Biochemist: The target is a DUF4174 domain-containing protein from Vibrio, possibly just one domain of it, and the binder is a nanobody. The site mixes aromatic and aliphatic side chains with charged ones, across helix, strand and loop. How do you cover the greasy parts without stranding polar groups away from water?

Here is the target: MKHIILFLLISVFTLPSWADNLLLFINSDDQLQQQQVNVFNHLLFEEKIRGYETVYIIDLAQEQRPFRGEAEYIHDDQGFYSAKYLPTQTPQVMVVGRQGVRQSYRLTDFLGHYLPPSAKEFP

And the starting nanobody: QVQLVESGGGLVQAGGSLRLSCAASGRTSKIKWMGWFRQAPGKERESVAAIDVVFEITHYADSVKGRFTISRDNSKNTVYLQMNSLKPEDTAVYYCAASGSYSGLSPSDYTYWGQGTQVTVSS

In silico complex, binder last:
Amino acid sequence: MKHIILFLLISVFTLPSWADNLLLFINSDDQLQQQQVNVFNHLLFEEKIRGYETVYIIDLAQEQRPFRGEAEYIHDDQGFYSAKYLPTQTPQVMVVGRQGVRQSYRLTDFLGHYLPPSAKEFP
Amino acid sequence: QVQLVESGGGLVQAGGSLRLSCAASGRTSKIKWMGWFRQAPGKERESVAAIDVVFEITHYADSVKGRFTISRDNSKNTVYLQMNSLKPEDTAVYYCAASGSYSGLSPSDYTYWGQGTQVTVSS
């Protein structure tokens, strides 16, 4: 009878921490990304996404669009913020601690931790 | 509701160095960018160097790249401008400024201004 080594340590998903910032890199010139960000904003408004020090949306689009939401919005039209963090794709989520990027996700994978599996795109 | 106090200006010979300091006080948590601007007699105020105080992203005017370095002391809400290899054309009043928005490239982005400190570079 050997004890399992504590299985809760193998979470693929990095749990929120008040010492961490959440950075979402997007390109709002892409309408699909606008729709995906709306889902993220809704989850943030409902406090399903919570426990971070600050949530940033960093928008790499050339055209600035109106933003409504709970996150701090940055229009990174000259690439200063993306040059620091080097996202490999958009939309991309980064969990950033004091020593740098702790974890990175595709937005769809990140949202999958908050959305029910059968939530719905019905006709 | 933010006060900025500059120091470190003076007279220096060409090729010399100066270090300017700008201490921020008041509601400093709202500051996103701090920067140095300069204005020579009969000229428009121009950007010299700026720093995003949250992400520590720096920007420099082409005329000062490689000679000037902006830096920050988080514990003192203080921004520095190290000026090396000074030239007579660097002679100006230098102003510290702070912005509450994530835009810090032009003077119009800045809400809070110091009184200015004179830098004079003799040949």
């Amino acid at each position: 009878m050997k004890h399992i080594i504590l299985f809760l340590l193998i979470s693929v998903f990095t749990l929120p921490s008040w010492a961490d910032n959440l950075l979402l890199f997007i390109n709002s010139d892409d309408q699909l990304q606008q729709q995906q960000v709306n889902v993220f904003n809704h989850l943030l408004f409902e406090e399903k996404i919570r426990g971070y020090e600050t949530v940033y949306i960093i928008d790499l689009a050339q055209e600035q669009r109106p933003f409504r939401g709970e996150a701090e919005y940055i229009h990174d039209d000259q690439g200063f913020y993306s040059a620091k963090y080097l996202p490999t794709q958009t939309p991309q989520v980064m969990v950033v601690g004091r020593q740098g990027v702790r974890q990175s996700y595709r937005l769809t994978d990140f949202l999958g931790h908050y959305l029910p599996p059968s939530a719905k795109e019905f006709p | 509701q933010v006060q900025l106090v500059e120091s470190g200006g003076g007279l220096v010979q060409a090729g010399g160095s100066l270090r300017l300091s700008c201490a921020a006080s008041g509601r400093t948590s709202k500051i996103k960018w701090m920067g140095w601007f300069r204005q020579a007699p009969g000229k428009e105020r121009e950007s010299v160097a700026a720093i995003d105080v949250v992400f520590e992203i720096t920007h420099y005017a082409d005329s000062v790249k490689g000679r000037f370095t902006i830096s920050r002391d988080n514990s003192k809400n203080t921004v520095y401008l190290q000026m090396n290899s000074l030239k007579p054309e660097d002679t100006a009043v230098y102003y510290c400024a702070a912005s509450g928005s994530y835009s810090g490239l032009s003077p119009s982005d800045y809400t809070y201004w110091g009184q200015g400190t004179q830098v004079t570079v003799s040949s």

Structural biologist: That is the problem each mutation faces. All structures and binding effects here are computed predictions, with no experimental measurement behind them. Numbering is sequential along each chain, rather than by an antibody scheme.

Biochemist: The first trial pairs D52E in CDR2 with S103K in CDR3. The binder's D52 packs against and hydrogen-bonds to target Y81, while S103 has no stable contact.

Structural biologist: The pair comes out ahead in the prediction and becomes the best design so far. E52 keeps the packing but loses the hydrogen bond. K103 forms a salt bridge with target D77 and a hydrogen bond to the H75 backbone, and binder Y102 gains a backbone hydrogen bond to Y81. Lysine's reach and charge plausibly help, though this trial cannot separate the mutations.

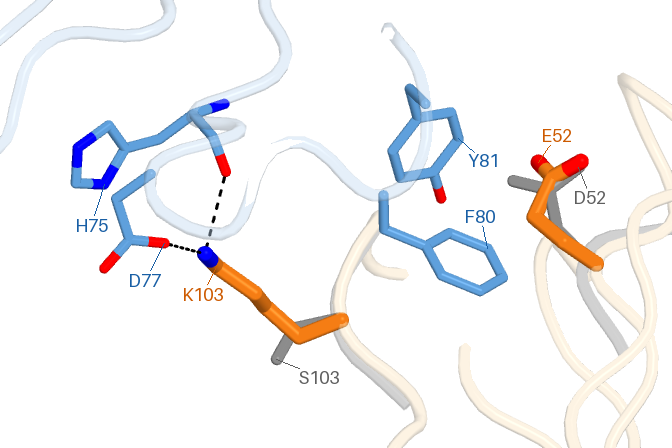
D52E and S103K near target H75, D77, F80 and Y81, with old side chains gray, new ones orange and target residues blue. Each close-up shows one of several predicted models, with close polar atoms joined by dashes; the description keeps to bonds found in a majority of the models.

Biochemist: What about K32H with I57Y? K32 in CDR1 makes no lasting contact, and I57 in CDR2 rests on the target's helical F80, Y81 and K84.

Structural biologist: That ranks far worse, with no reliable binding pose. Tyrosine may be too bulky against the helix, but the histidine could also be responsible.

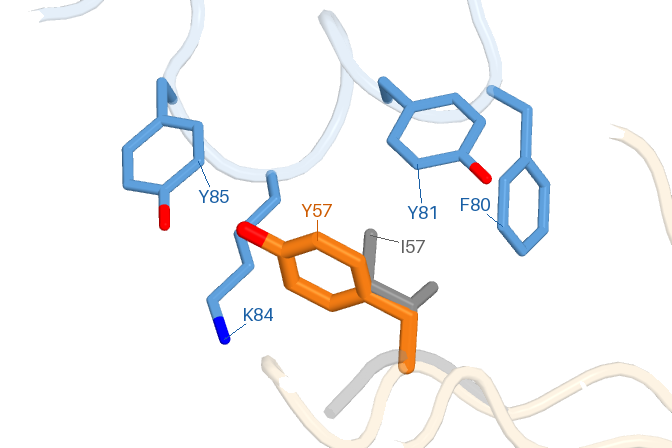
I57Y, overlaid on the earlier design's pose, with target F80, Y81, K84 and Y85.

Biochemist: And I57P alone, replacing that same contact with the helix?

Structural biologist: It is predicted to diminish binding greatly, and no convincing pose emerges. Proline restricts the backbone, which CDR2 may not accommodate with its present residues.

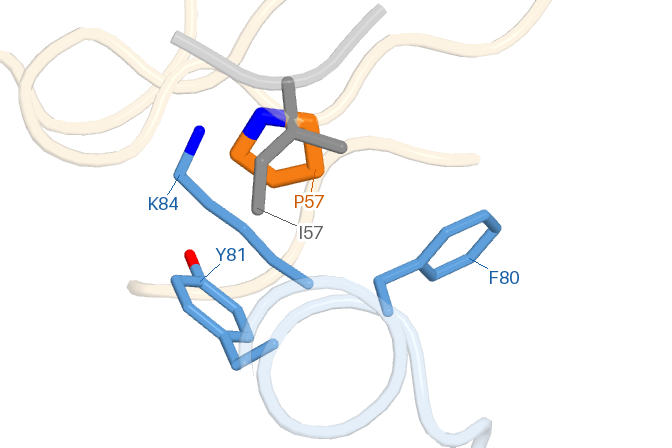
I57P beside target F80, Y81 and K84.

Biochemist: In CDR1, W33 lies against target F80 and hydrogen-bonds to Y81. What does W33Q do?

Structural biologist: The modelled interface deteriorates. Q33 has no steady contact, binder I57 leaves target K84, and binder Y102 loses its hydrogen bonds to E72 and Y81. Glutamine can donate a hydrogen bond, but it lacks the broad ring that probably holds tryptophan in position.

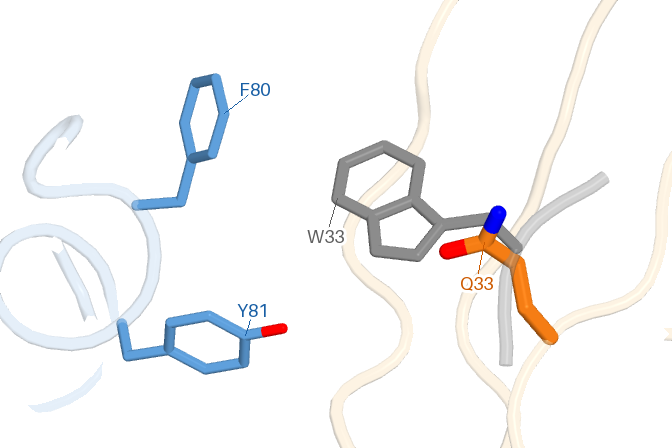
W33Q beside target F80 and Y81.

Biochemist: F55 in CDR2 touches target L23, Y56, I74, Y81 and Y85, with a backbone hydrogen bond to K84. How does F55P fare?

Structural biologist: It comes out far behind in the prediction, without a trustworthy pose. Proline likely cannot fill this hydrophobic patch between strands and helix, and it also removes the backbone NH.

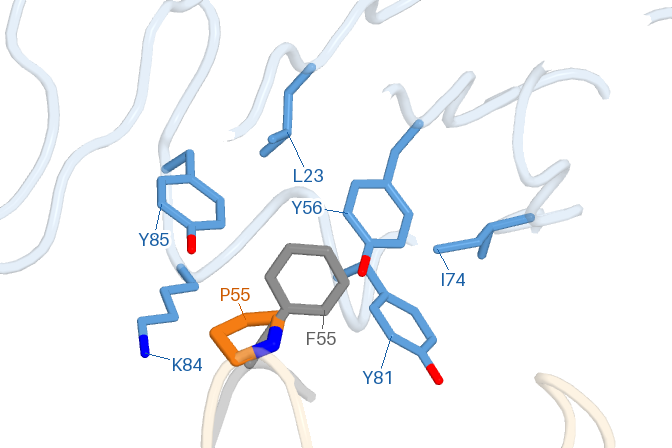
F55P, overlaid on the earlier design's pose, with target L23, Y56, I74, Y81 and Y85.

Biochemist: And F55L, on the same patch?

Structural biologist: This ranks better and is carried forward. L55 packs against target N21, L23, Y56, Y81 and Y85, giving up I74 and the bond to K84. In CDR3, Y102 loses its backbone bond to Y81, but K103 now leans on target Q78, to which D109 and the G104 backbone hydrogen-bond. Leucine stays hydrophobic with less bulk, perhaps letting the loops settle differently.

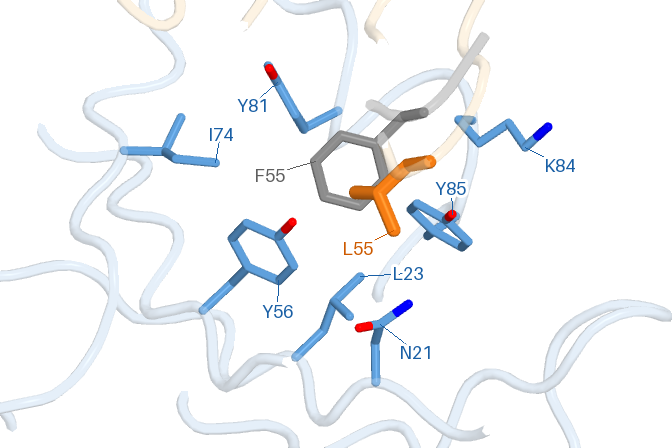
F55L among target N21, L23, Y56, I74, Y81 and Y85.

Biochemist: So the binder's K103 now engages target H75, D77 and Q78. What happens with K103T?

Structural biologist: It is computed to be unfavorable. T103 holds no contact, and the bonds from G104 and D109 to Q78 disappear too. Threonine is short and neutral, so this supports the idea that lysine's length and charge matter.

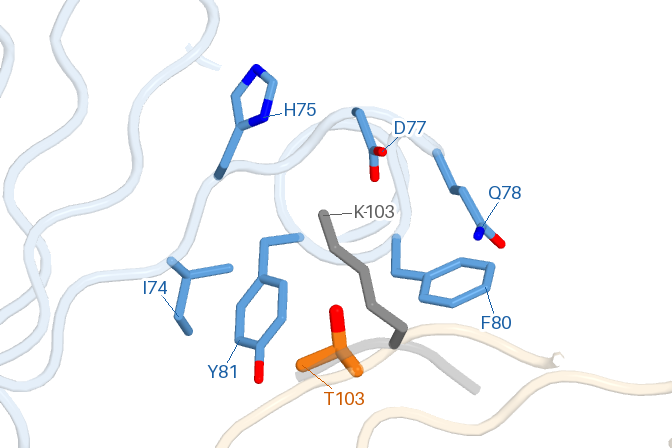
K103T near target H75, D77 and Q78.

Biochemist: V54 in CDR2 packs against target Y56. What about V54T?

Structural biologist: The ranking is essentially unchanged, so valine stays. T54 only grazes target N21 and Y56. Threonine has nearly valine's shape, and this contact seems peripheral enough to tolerate a hydroxyl.

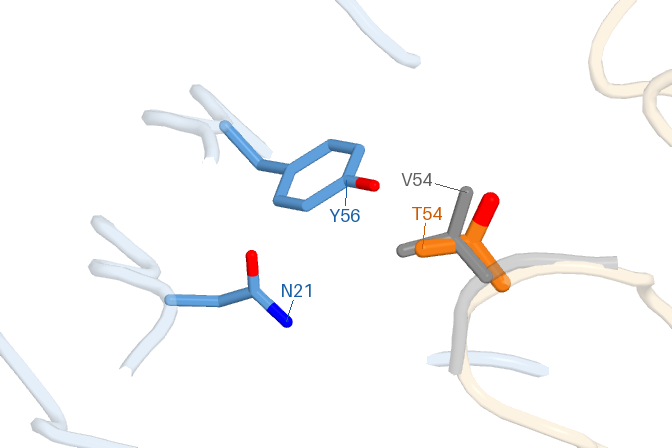
V54T beside target N21 and Y56.

Biochemist: Take K103Y, replacing the lysine that bridges to target D77.

Structural biologist: It ranks far worse, and the complex has no dependable pose. Tyrosine has length but no positive charge, and its rigid ring may fit poorly where a flexible chain lay.

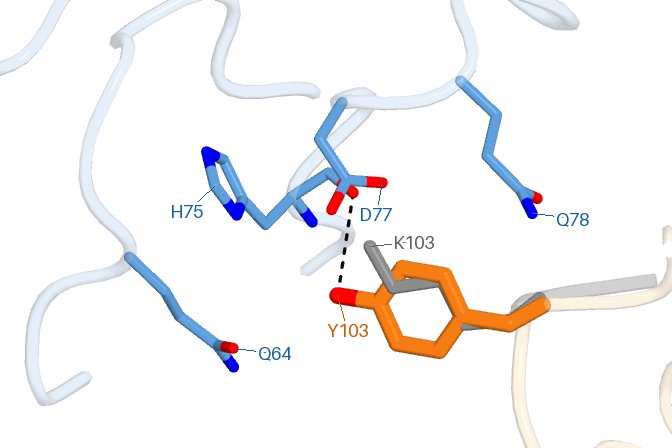
K103Y near target Q64, H75, D77 and Q78.

Biochemist: The binder's E52 currently just packs against target Y81. How does E52L do?

Structural biologist: It is computed to be strongly unfavorable, leaving the pose unresolved. Lost packing alone hardly explains that, since leucine can pack too. The position may need a polar group near the tyrosine hydroxyl.

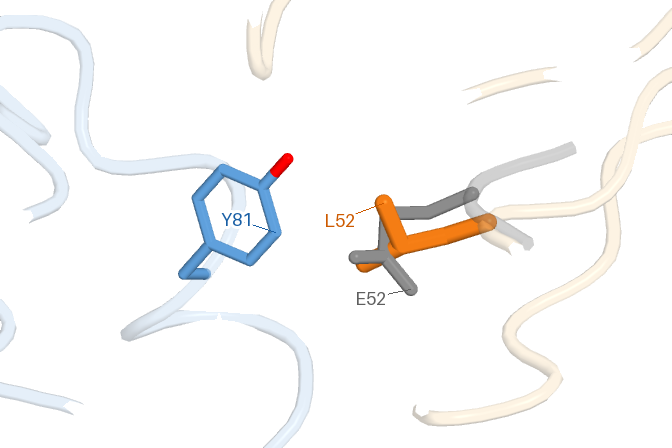
E52L beside target Y81.

Biochemist: Now I57P is tried on the design carrying L55. The isoleucine still contacts target F80, Y81 and K84.

Structural biologist: Here it is predicted to boost binding, making this the best design so far. P57 packs against F80 and Y81. Binder E52 gains a hydrogen bond to Y81, and the L55 backbone gains one to Y85, although the K84 contact and the Q78 contacts of K103, G104 and D109 are lost. Only F55L distinguishes this from the earlier I57P variant, so proline may set a loop shape that suits leucine at 55 but not phenylalanine.

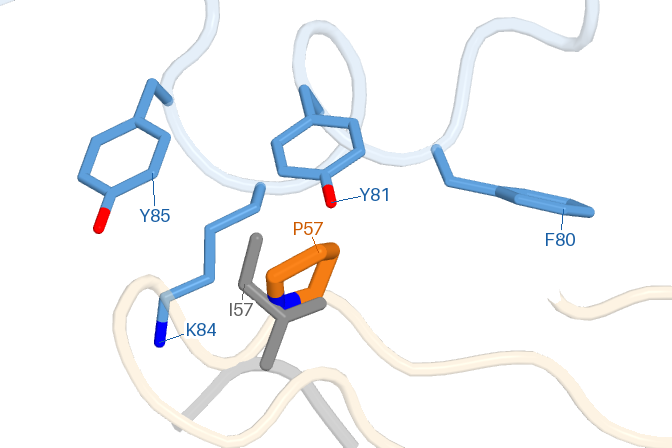
I57P with target F80, Y81, K84 and Y85.

Biochemist: What about L55V with P57L? L55 covers target L23, Y56, Y81 and Y85, and P57 sits on F80 and Y81.

Structural biologist: Together they come out far behind in the prediction, with no credible pose. Valine has less reach and leucine releases the proline's constraint, so either could be the cause.

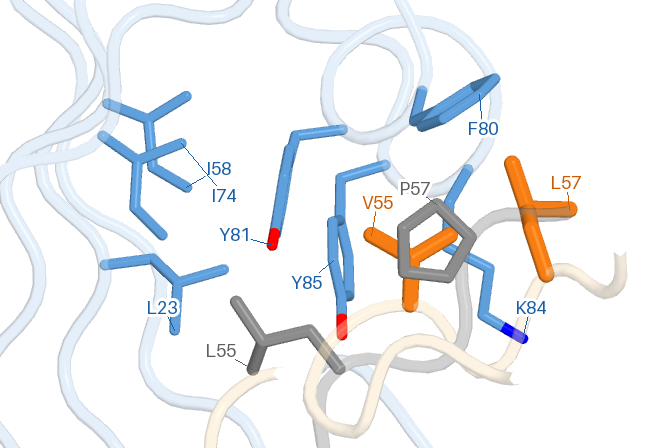
L55V and P57L near target L23, I74, F80, Y81 and Y85.

Biochemist: And L55Q alone, against those same leucine and tyrosine side chains?

Structural biologist: It is predicted to diminish binding sharply, and no pose can be trusted. Glutamine is similar in size, but burying its amide in a hydrophobic patch probably costs hydration without enough return.

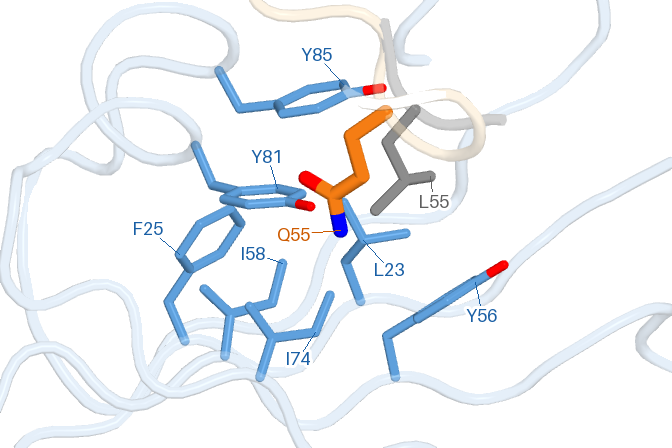
L55Q, overlaid on the earlier design's pose, with target L23, Y56, I74, Y81 and Y85.

Biochemist: Another trial combines E52D and V53P in CDR2. E52 packs against and hydrogen-bonds to target Y81, while V53 has no persistent partner.

Structural biologist: The prediction is about level, and neither mutation is kept. D52 retains both interactions, and P53 stays out of steady contact. Binder K32 gains a salt bridge to target E72, while L55 leaves target L23 and Y102 leaves target Y56. These shifts may offset each other, and either acid seems able to serve Y81.

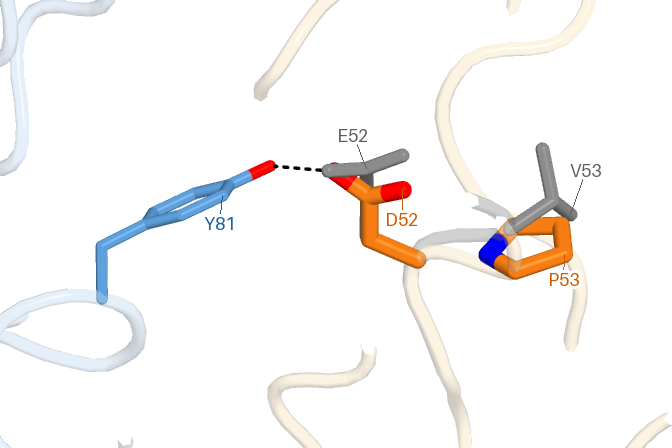
E52D and V53P with target Y81.

Biochemist: Consider L55I with Y102F. L55 occupies the hydrophobic patch, and Y102 in CDR3 packs against target Y56 and I74 and hydrogen-bonds to E72.

Structural biologist: The pair ranks far worse and yields no reliable pose. Isoleucine branches closer to the backbone, and phenylalanine lacks the hydroxyl that could bond to E72. Both are plausible costs, but neither is isolated.

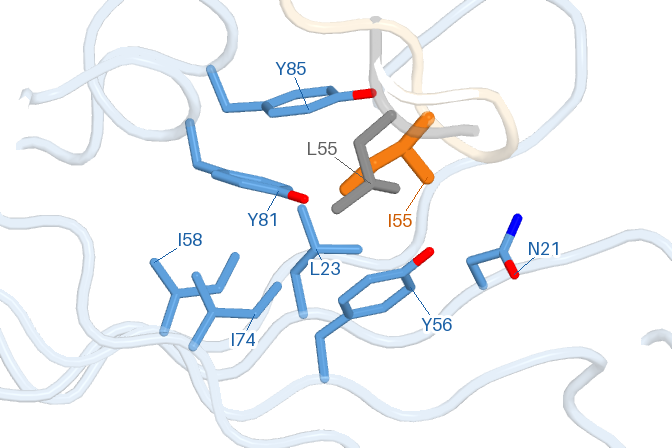
L55I among target L23, Y56, I74, Y81 and Y85.

Biochemist: How about P57R with L105I? P57 meets target F80 and Y81, and L105 in CDR3 rests against Q78 and F80.

Structural biologist: The modelled interface deteriorates severely, to the point that placement is uncertain. Arginine would bring a long, positive side chain near target K84, while isoleucine might disturb packing on F80. Their shares cannot be separated.

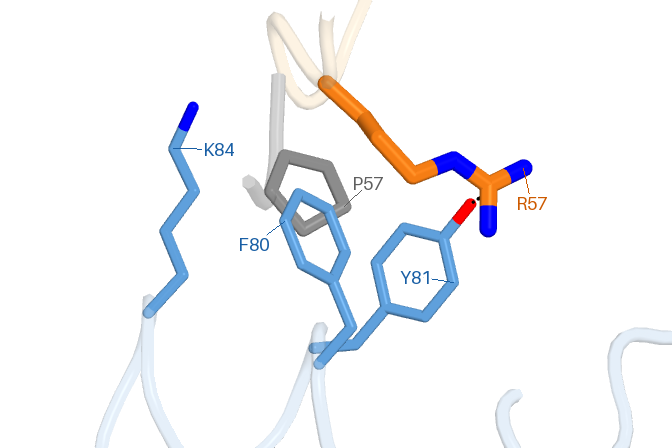
P57R near target F80, Y81 and K84.

Biochemist: And E52Y, replacing the glutamate that packs against and bonds to target Y81?

Structural biologist: That is computed to be highly unfavorable, with no convincing pose. Tyrosine offers a hydroxyl, but on a bulky, neutral ring. Together with the leucine result, it suggests this spot prefers a carboxylate.

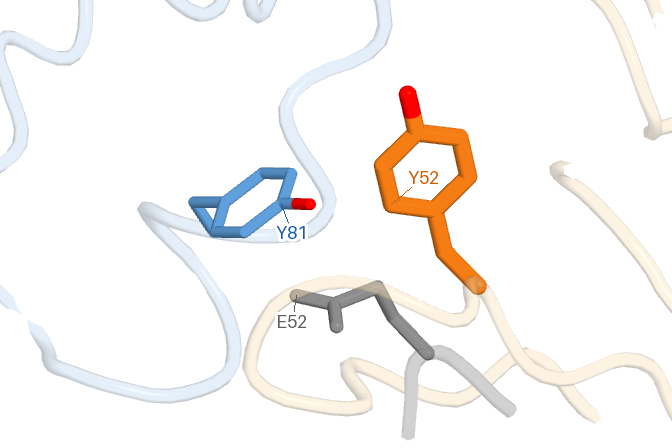
E52Y beside target Y81.

Biochemist: Which design is best overall?

Structural biologist: The one carrying D52E, F55L, I57P and S103K. It ranks far better than the start and has a confidently predicted interface, though whether it really binds is unknown.

Its sequence is: QVQLVESGGGLVQAGGSLRLSCAASGRTSKIKWMGWFRQAPGKERESVAAIEVVLEPTHYADSVKGRFTISRDNSKNTVYLQMNSLKPEDTAVYYCAASGSYKGLSPSDYTYWGQGTQVTVSS

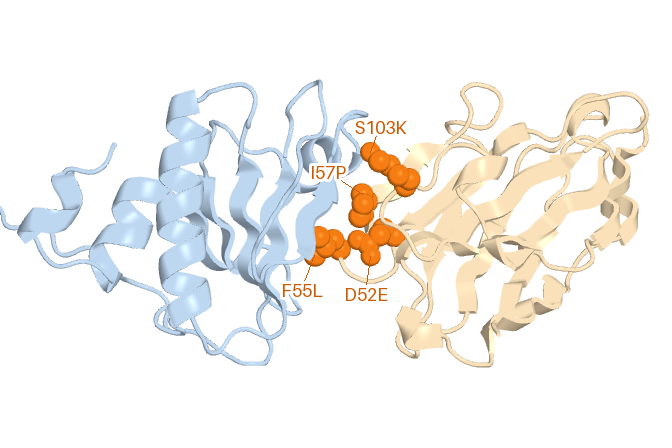
The final complex, with the target pale blue, the binder pale orange and side chains that differ from the start as orange spheres.

Biochemist: What does this target want from a binder?

Structural biologist: The predictions favor surrounding the target's helical F80 and Y81. Binder W33 supplies a broad ring and a hydrogen bond, an acid at 52 bonds to Y81, and P57, H59 and L105 pack against F80. Leucine at 55 suits the patch formed by target L23, Y56, Y81 and Y85, and proline at 57 is favored with that leucine, but not with phenylalanine. From CDR3, a long, positive K103 reaches target D77 and the H75 backbone, while Y102 combines ring packing with a bond to E72, though it is never changed alone.

The predictions argue against glutamine at 33, leucine or tyrosine at 52, proline or glutamine at 55, and neutral replacements at 103. Above all, they favor judging each mutation alongside its loop neighbors.